# Nanobody edits against a glycine zipper domain-containing protein

The surface this nanobody covers is largely acidic and has a small hydrophobic patch. It is formed mainly by a loop and helix near the N-terminus of the target, a glycine zipper domain-containing protein from Pseudomonadota, and by another helix further along the chain.

Target sequence: MQFNIEDVRDIAKLLGAIRVMAKGKFKVSKELLDEVLTRLHSIAKERGIAIKIVSPSGERIIEFTAHGVIVGAMVGFYVGQLPGALIGAVVGGFAGYCAAHTRLVMDRPDDSDHVVVQIA

Starting nanobody (VHH): QVQLQESGGGLVQAGGSLRLSCTASGRITDIFRIGWFRQAPGKEREFVATVTWSTGRTDYADSVKGRFTISRDNAKNTVYLQMNSLKPEDTAVYYCAAGGSARRFTEETADYWGQGTQVTVSS

Modelled complex:
Amino acid sequence: MQFNIEDVRDIAKLLGAIRVMAKGKFKVSKELLDEVLTRLHSIAKERGIAIKIVSPSGERIIEFTAHGVIVGAMVGFYVGQLPGALIGAVVGGFAGYCAAHTRLVMDRPDDSDHVVVQIA
Amino acid sequence: QVQLQESGGGLVQAGGSLRLSCTASGRITDIFRIGWFRQAPGKEREFVATVTWSTGRTDYADSVKGRFTISRDNAKNTVYLQMNSLKPEDTAVYYCAAGGSARRFTEETADYWGQGTQVTVSS
């Protein structure tokens, strides 16, 4: 099942699926990516969980933890420019231990105006 | 569930300046873009300017570029339209509008509308 995230009000669908560990495929407008990433950071802090975003090959793109944000070498290719609030939260290596995690696979089809996010 | 209230309209001489304000209330998290449209008598409502709420990125109609500036004050949930070098052709009812869509800000993607404020530019 695929959901389109073209409106800031639709971000709750992705966040809700993460909260219940539901599988799903989300087509997220690049215009909303900053807001999506910011809200993922907030959930990770609030709930004390890790949210790991990986490439289709399994490489870390970005990871949100209760203690900070861990960025992979290819973060710029998949995400573009990080919001300033997230840059300020970046930490090196493992910043701490998290009891639970969610894994998201992010793909960037051909210079389109969206990214595809799948809950693995 | 977003309410928009405009203020600042009025009568001004050509070449003059005026600043419009729009205050948003209610469910502000439903807003991605907020901005202004205008409608002159006998004409279709047209886009004037918009600002992206979270980033501050702006866009303008060609007819107002260089003369109008949109800005925001997130602490007050307010956007401003500074209108300089006003012309009689700028005479219209100015509407504040907002929407949650990431697509281009248009009359169709704007979900919330104010009542409008009259701007009259005399010769």

None of these binders has been made or assayed, so all structures and effects on binding are predictions. Numbering runs sequentially along each chain and follows no antibody scheme.

At the start, the binder's CDR3 lies along the target's N-terminal stretch. Binder G100 and A102 make backbone-to-backbone hydrogen bonds with target V8 and E6, and binder S101 has a backbone hydrogen bond to target D7. Target R9 meets binder D30, D111 and Y112. In CDR1, binder F32 rests against target V8, E31 and L32, while R33 forms a salt bridge with target E31.

Every edit is in the binder, and each mutant is built on and compared with the current lead, initially the starting design.

## D30E+S101R+T106S

D30E+S101R+T106S ranks worse and is dropped. Binder D30 normally lies against target R9, S101 bonds to target D7, and T106 has no consistent contact. The mutant cannot be placed reliably, so its new contacts are unknown. Arginine might seem a natural partner for D7, but its bulk could disturb the close approach of CDR3.

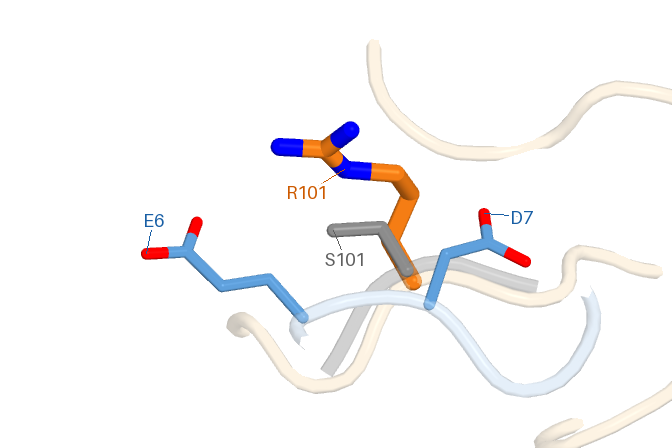
Binder S101R near target E6 and D7, with the old side chain in gray, the new one in orange and target residues in blue. The close-ups each come from a single predicted structure, whose polar contacts are dashed; a bond that most other predictions lack is treated as absent in the text.

## T29S

T29S ranks about the same, so the starting design stays. Threonine and serine at this CDR1 position both only graze target V8 and R39. The methyl group that distinguishes them apparently contributes little.

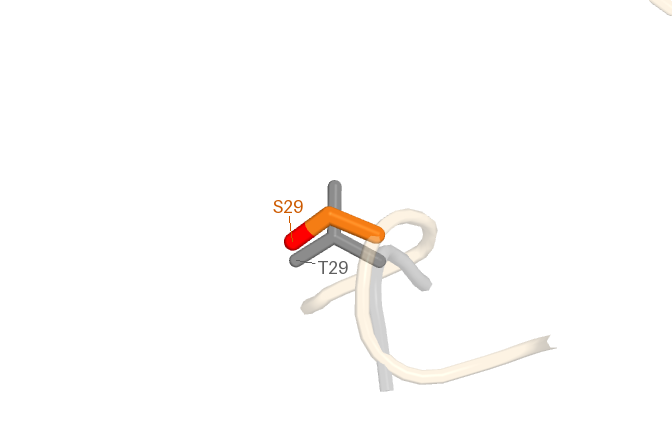
Binder T29S, with no target residue close enough to be drawn.

## R33I+R57M+Y112V

The calculation strongly disfavors R33I+R57M+Y112V, and it is discarded. The edits remove binder R33's salt bridge to target E31, the light touch of CDR2's R57 on that glutamate, and Y112's hydrogen bond to target R9. No dependable binding mode emerges. Trading polar groups for hydrophobic ones plausibly suits these charged partners poorly, though the edits cannot be judged separately.

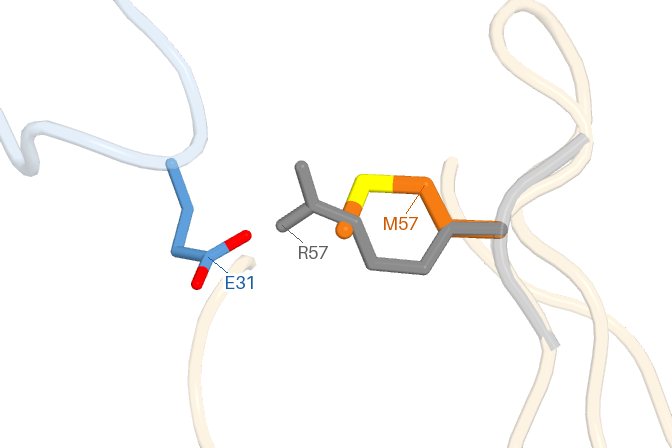
Binder R57M near target E31, overlaid on the lead's pose.

## D30E

D30E alone leaves the ranking essentially unchanged and is not kept. Glutamate lies against target R9 as aspartate does, with the same charge on a longer arm. This suggests that the earlier triple mutant's loss involves S101R or T106S, and S101R is the one at the interface.

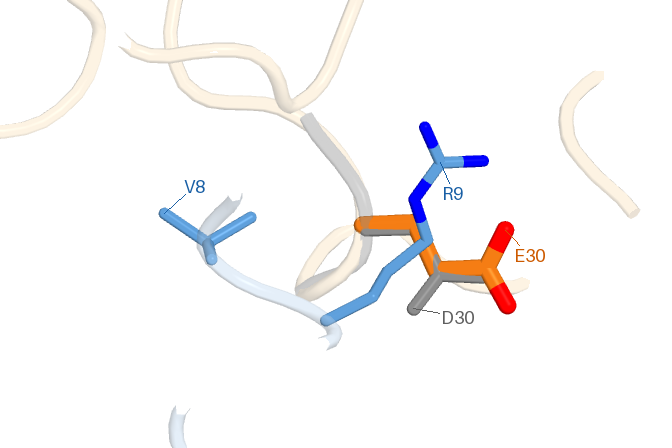
Binder D30E beside target V8 and R9.

## F32H

F32H ranks better and becomes the current lead. Histidine keeps the phenylalanine's contacts with target V8, E31 and L32 and adds a hydrogen bond to E31. Binder A102 also settles against target E6. The likely advantage is that imidazole still covers the hydrophobic patch with a flat ring while offering a donor to the neighboring carboxylate, which a phenyl ring cannot do.

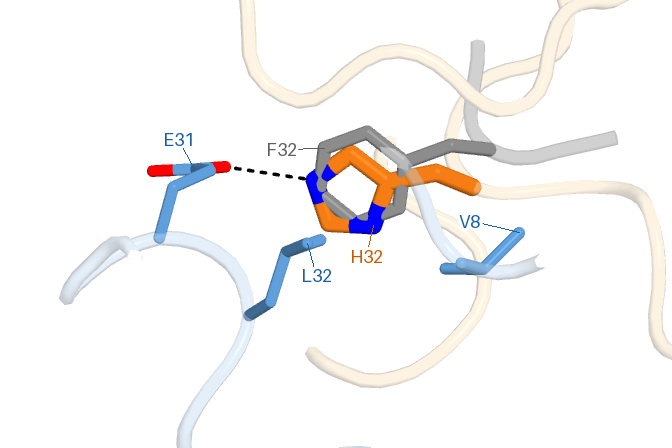
Binder F32H with target V8, E31 and L32.

## G100Y+S101N+D111L

G100Y+S101N+D111L ranks far worse, leaving the F32H design in place. In the current lead, binder G100 and S101 make backbone hydrogen bonds with target V8 and D7, and D111 forms a salt bridge with target R9 despite sitting near the like-charged D7. The mutant's position is uncertain. Tyrosine may crowd the backbone pairing, and leucine relieves the repulsion only by giving up the salt bridge.

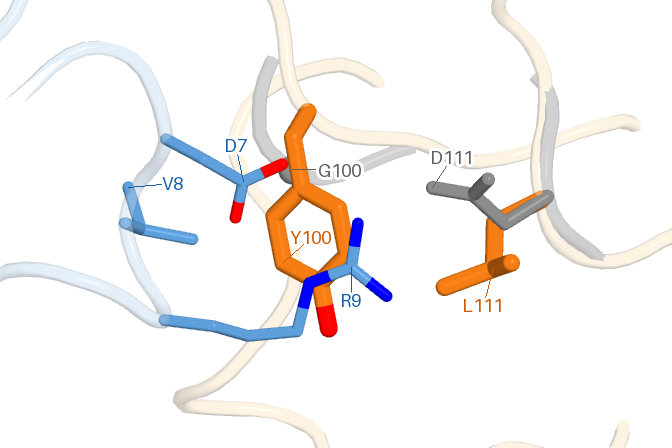
Binder G100Y and D111L near target D7, V8 and R9, overlaid on the lead's pose.

## T29R

With T29R the ranking holds level, and the edit is not adopted. In the current lead, binder T29 has a backbone hydrogen bond to target R39, and arginine retains it. A bond that uses the main chain would explain why such a different side chain matters so little.

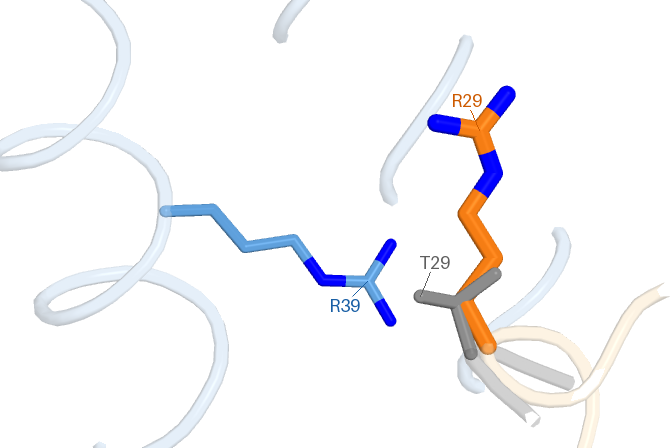
Binder T29R beside target R39.

## T29K+I31T+S54I

The calculation favors T29K+I31T+S54I, and all three edits join the current lead. Binder K29 preserves the backbone bond to target R39, and T31 brushes target V8 as isoleucine did. The clearest change is in CDR2, where S54 only skimmed target D34 and E35 but isoleucine sits against E35. Covering the hydrocarbon part of that glutamate could explain the gain, although S54I is not tested alone.

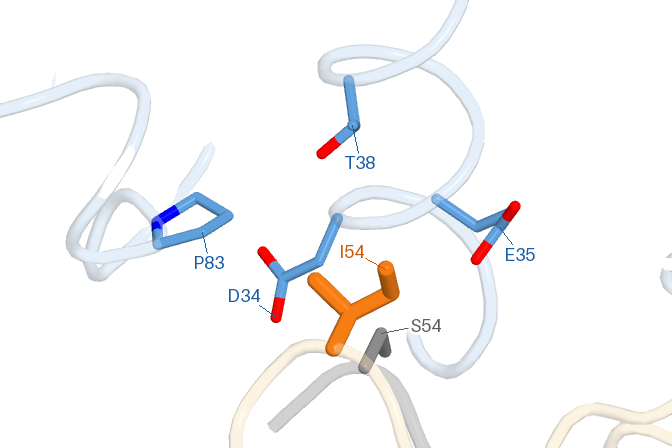
Binder S54I with target D34, E35, T38 and P83.

## T55S+E108D+Y112F

T55S+E108D+Y112F ranks better and is carried forward whole. Binder T55 simply rested against target D34, whereas serine hydrogen-bonds to it. Position 108 has no lasting target contact either way, and F112 gives up the tyrosine's hydrogen bond to target R9, leaving a faint touch.

Elsewhere, binder H32 gains hydrogen bonds to target E35 and the backbone of E31, and binder R57 also bonds to that backbone. Better seating against the acidic helix may outweigh the lost bond, but the credit belongs to the group.

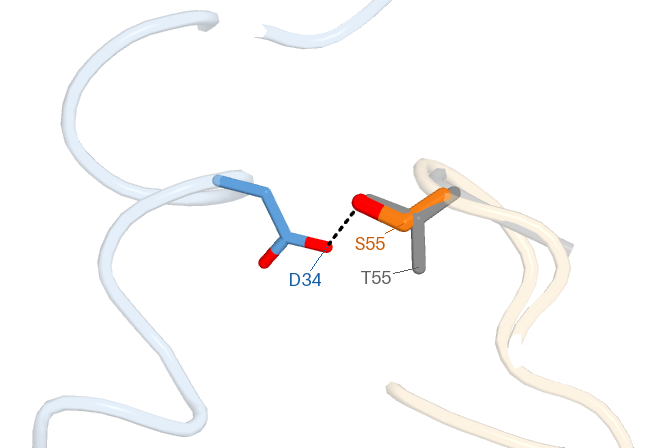
Binder T55S beside target D34.

## K29A+G100K+S101Y

K29A+G100K+S101Y is strongly disfavored and set aside. These binder positions make backbone hydrogen bonds with target R39, V8 and D7, respectively, and the mutant has no trustworthy placement. Since position 29 has tolerated varied side chains, the likelier cause is the bulk added at 100 and 101, where CDR3 runs close to the target.

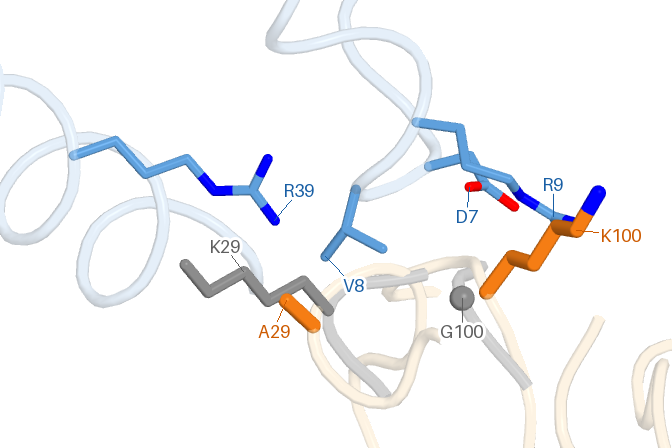
Binder K29A and G100K with target D7, V8, R9 and R39, overlaid on the lead's pose.

## T31I+I54R+F112Y

T31I+I54R+F112Y ranks far worse, so the current lead stands. Binder I54 nestles against target D34, E35 and P83. Arginine keeps only the E35 contact, adding a salt bridge there. The restored I31 and Y112 just graze target V8 and R9.

Meanwhile, binder H32 loses its hydrogen bonds to the side chains of target E31 and E35, along with its packing against E31. The new charge pair seems a poor trade for that network.

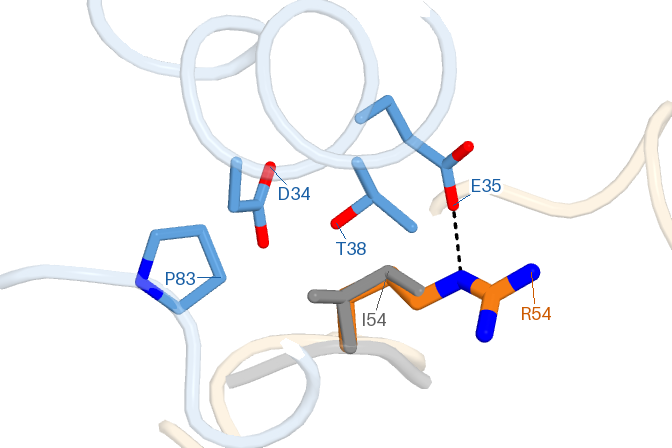
Binder I54R with target D34, E35, T38 and P83.

## D30P+S55Y+D111A

D30P+S55Y+D111A also ranks far worse and is not retained. It removes binder D30 and D111, both acidic neighbors of target R9, and replaces the serine that bonds to target D34 with a large ring. The model cannot settle on a complex. Lost charge complementarity, a proline constraint in CDR1 and crowding in CDR2 are all possible causes.

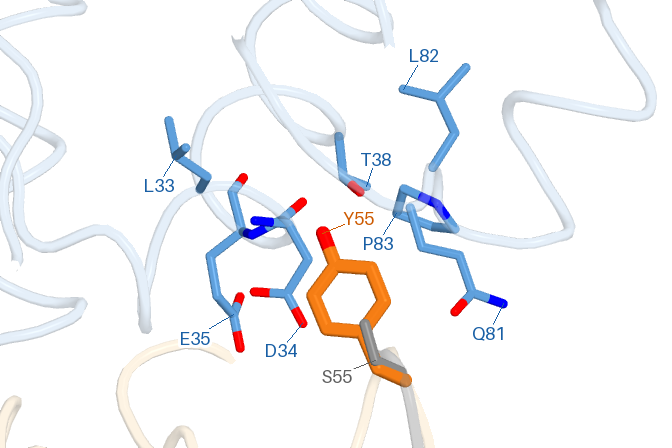
Binder S55Y near target D34, E35, T38 and P83, overlaid on the lead's pose.

## T31I+I54S+A102P

The calculation strongly disfavors T31I+I54S+A102P, and the current lead is unchanged. Binder T31 lightly touches target V8 and E35, I54 covers target D34, E35 and P83, and A102 tucks against target E6, E31 and L32. The mutant yields no reliable arrangement.

The first two edits restore starting residues that were compatible with a modelled complex, which casts suspicion on proline. It lacks an amide hydrogen and restricts the main chain, so it could disrupt the backbone bond to target E6.

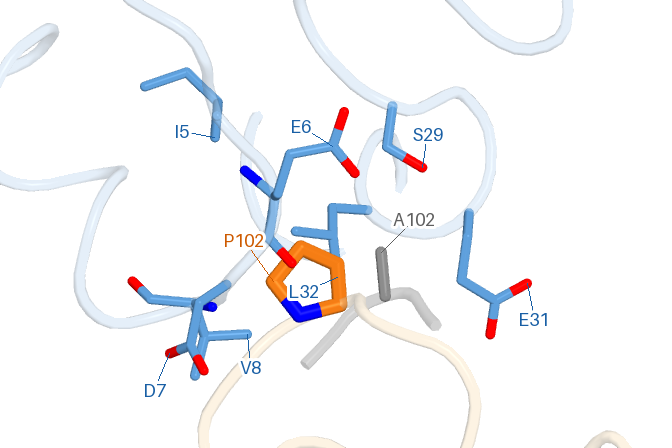
Binder A102P near target E6, D7, V8, E31 and L32, overlaid on the lead's pose.

## A102K

A102K by itself ranks far worse and is rejected. Lysine might look attractive near target E6 and E31, yet the mutant cannot be positioned with confidence. Alanine fits its methyl group between those residues and target L32 while its backbone bonds to E6. Together with the proline mutant, this suggests a tight site that needs a small side chain and an ordinary backbone.

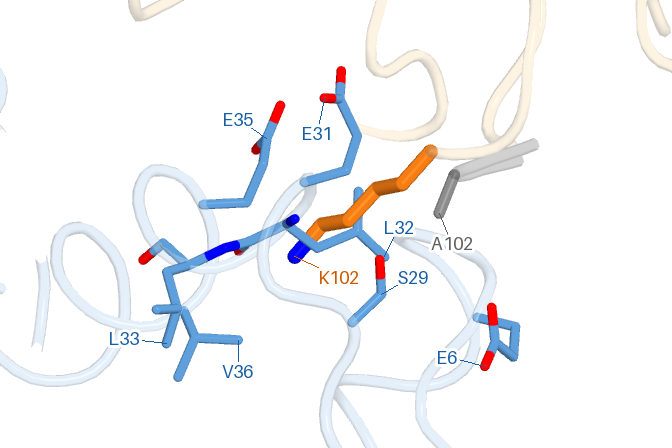
Binder A102K near target E6, E31, L32 and E35, overlaid on the lead's pose.

## D30T+R57S+F112L

D30T+R57S+F112L ranks far worse and is not taken forward. Binder T30 still lies against target R9, while L112 loses the faint contact there. Binder R57 had salt bridges to target E31 and D34 and a hydrogen bond to the E31 backbone, none of which the short, neutral serine keeps.

Binder H32 also loses its hydrogen bonds to target E31, and I54 leaves target P83, although binder K29 gains packing against target R39. Losing R57 is the most plausible cause, but it is not isolated.

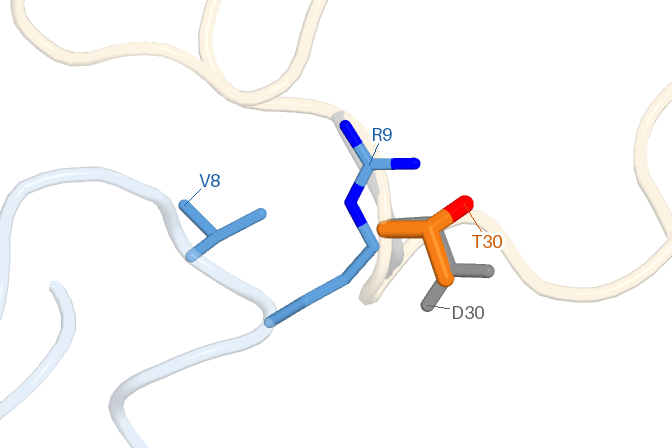
Binder D30T beside target V8 and R9.

## R33Y+I54T+R57Y

R33Y+I54T+R57Y is strongly disfavored, and the current lead is kept. Binder R33 and R57 both pair with target E31, and R57 also with target D34, but tyrosine cannot supply their charge. Threonine offers less hydrophobic surface than I54 to target D34, E35 and P83. With no credible complex to inspect, a weakened hold on the acidic helix remains an inference.

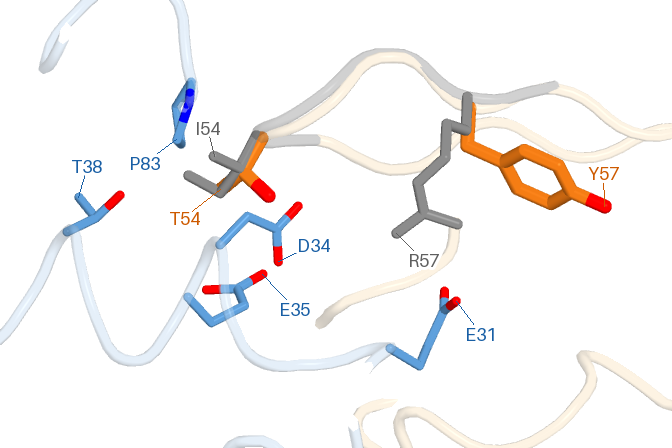
Binder I54T and R57Y near target E31, D34, E35 and P83, overlaid on the lead's pose.

## The resulting design

The best design carries T29K+I31T+F32H+S54I+T55S+E108D+Y112F. It ranks far better than the start, and its interface is predicted with confidence.

Final sequence: QVQLQESGGGLVQAGGSLRLSCTASGRIKDTHRIGWFRQAPGKEREFVATVTWISGRTDYADSVKGRFTISRDNAKNTVYLQMNSLKPEDTAVYYCAAGGSARRFTEDTADFWGQGTQVTVSS

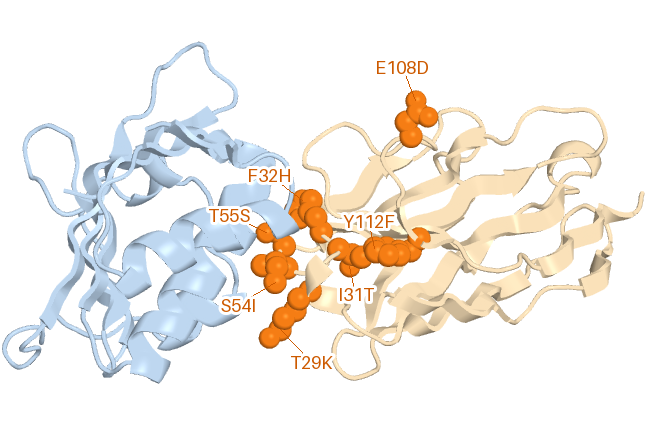
The whole final complex, with the target in pale blue, the binder in pale orange and side chains that differ from the start as orange spheres.

## What this target wants from a binder

Against the target's acidic helix, the predictions favor hydrogen-bond donors and positive charge in particular places. Histidine at binder 32 has the most direct support, covering target V8 and L32 while bonding to E31 and E35. Evidence from grouped edits supports arginines at binder 33 and 57 for target E31, with 57 also reaching D34. It likewise supports isoleucine at binder 54 against target D34, E35 and P83, and a small hydroxyl side chain at 55 for D34.

Along target E6 to V8, the predictions favor the compact binder G100, S101 and A102 with their backbone hydrogen bonds. They also favor keeping acidic residues at binder 30 and 111 beside target R9. Binder 29 is permissive, and 30 accepts glutamate.

The changes to avoid, on these predictions, are bulk or proline at binder 100 to 102, loss of the arginines facing the acidic helix, and positive charge added merely because a carboxylate is near. On this surface, a charged side chain appears to help only where it also fits.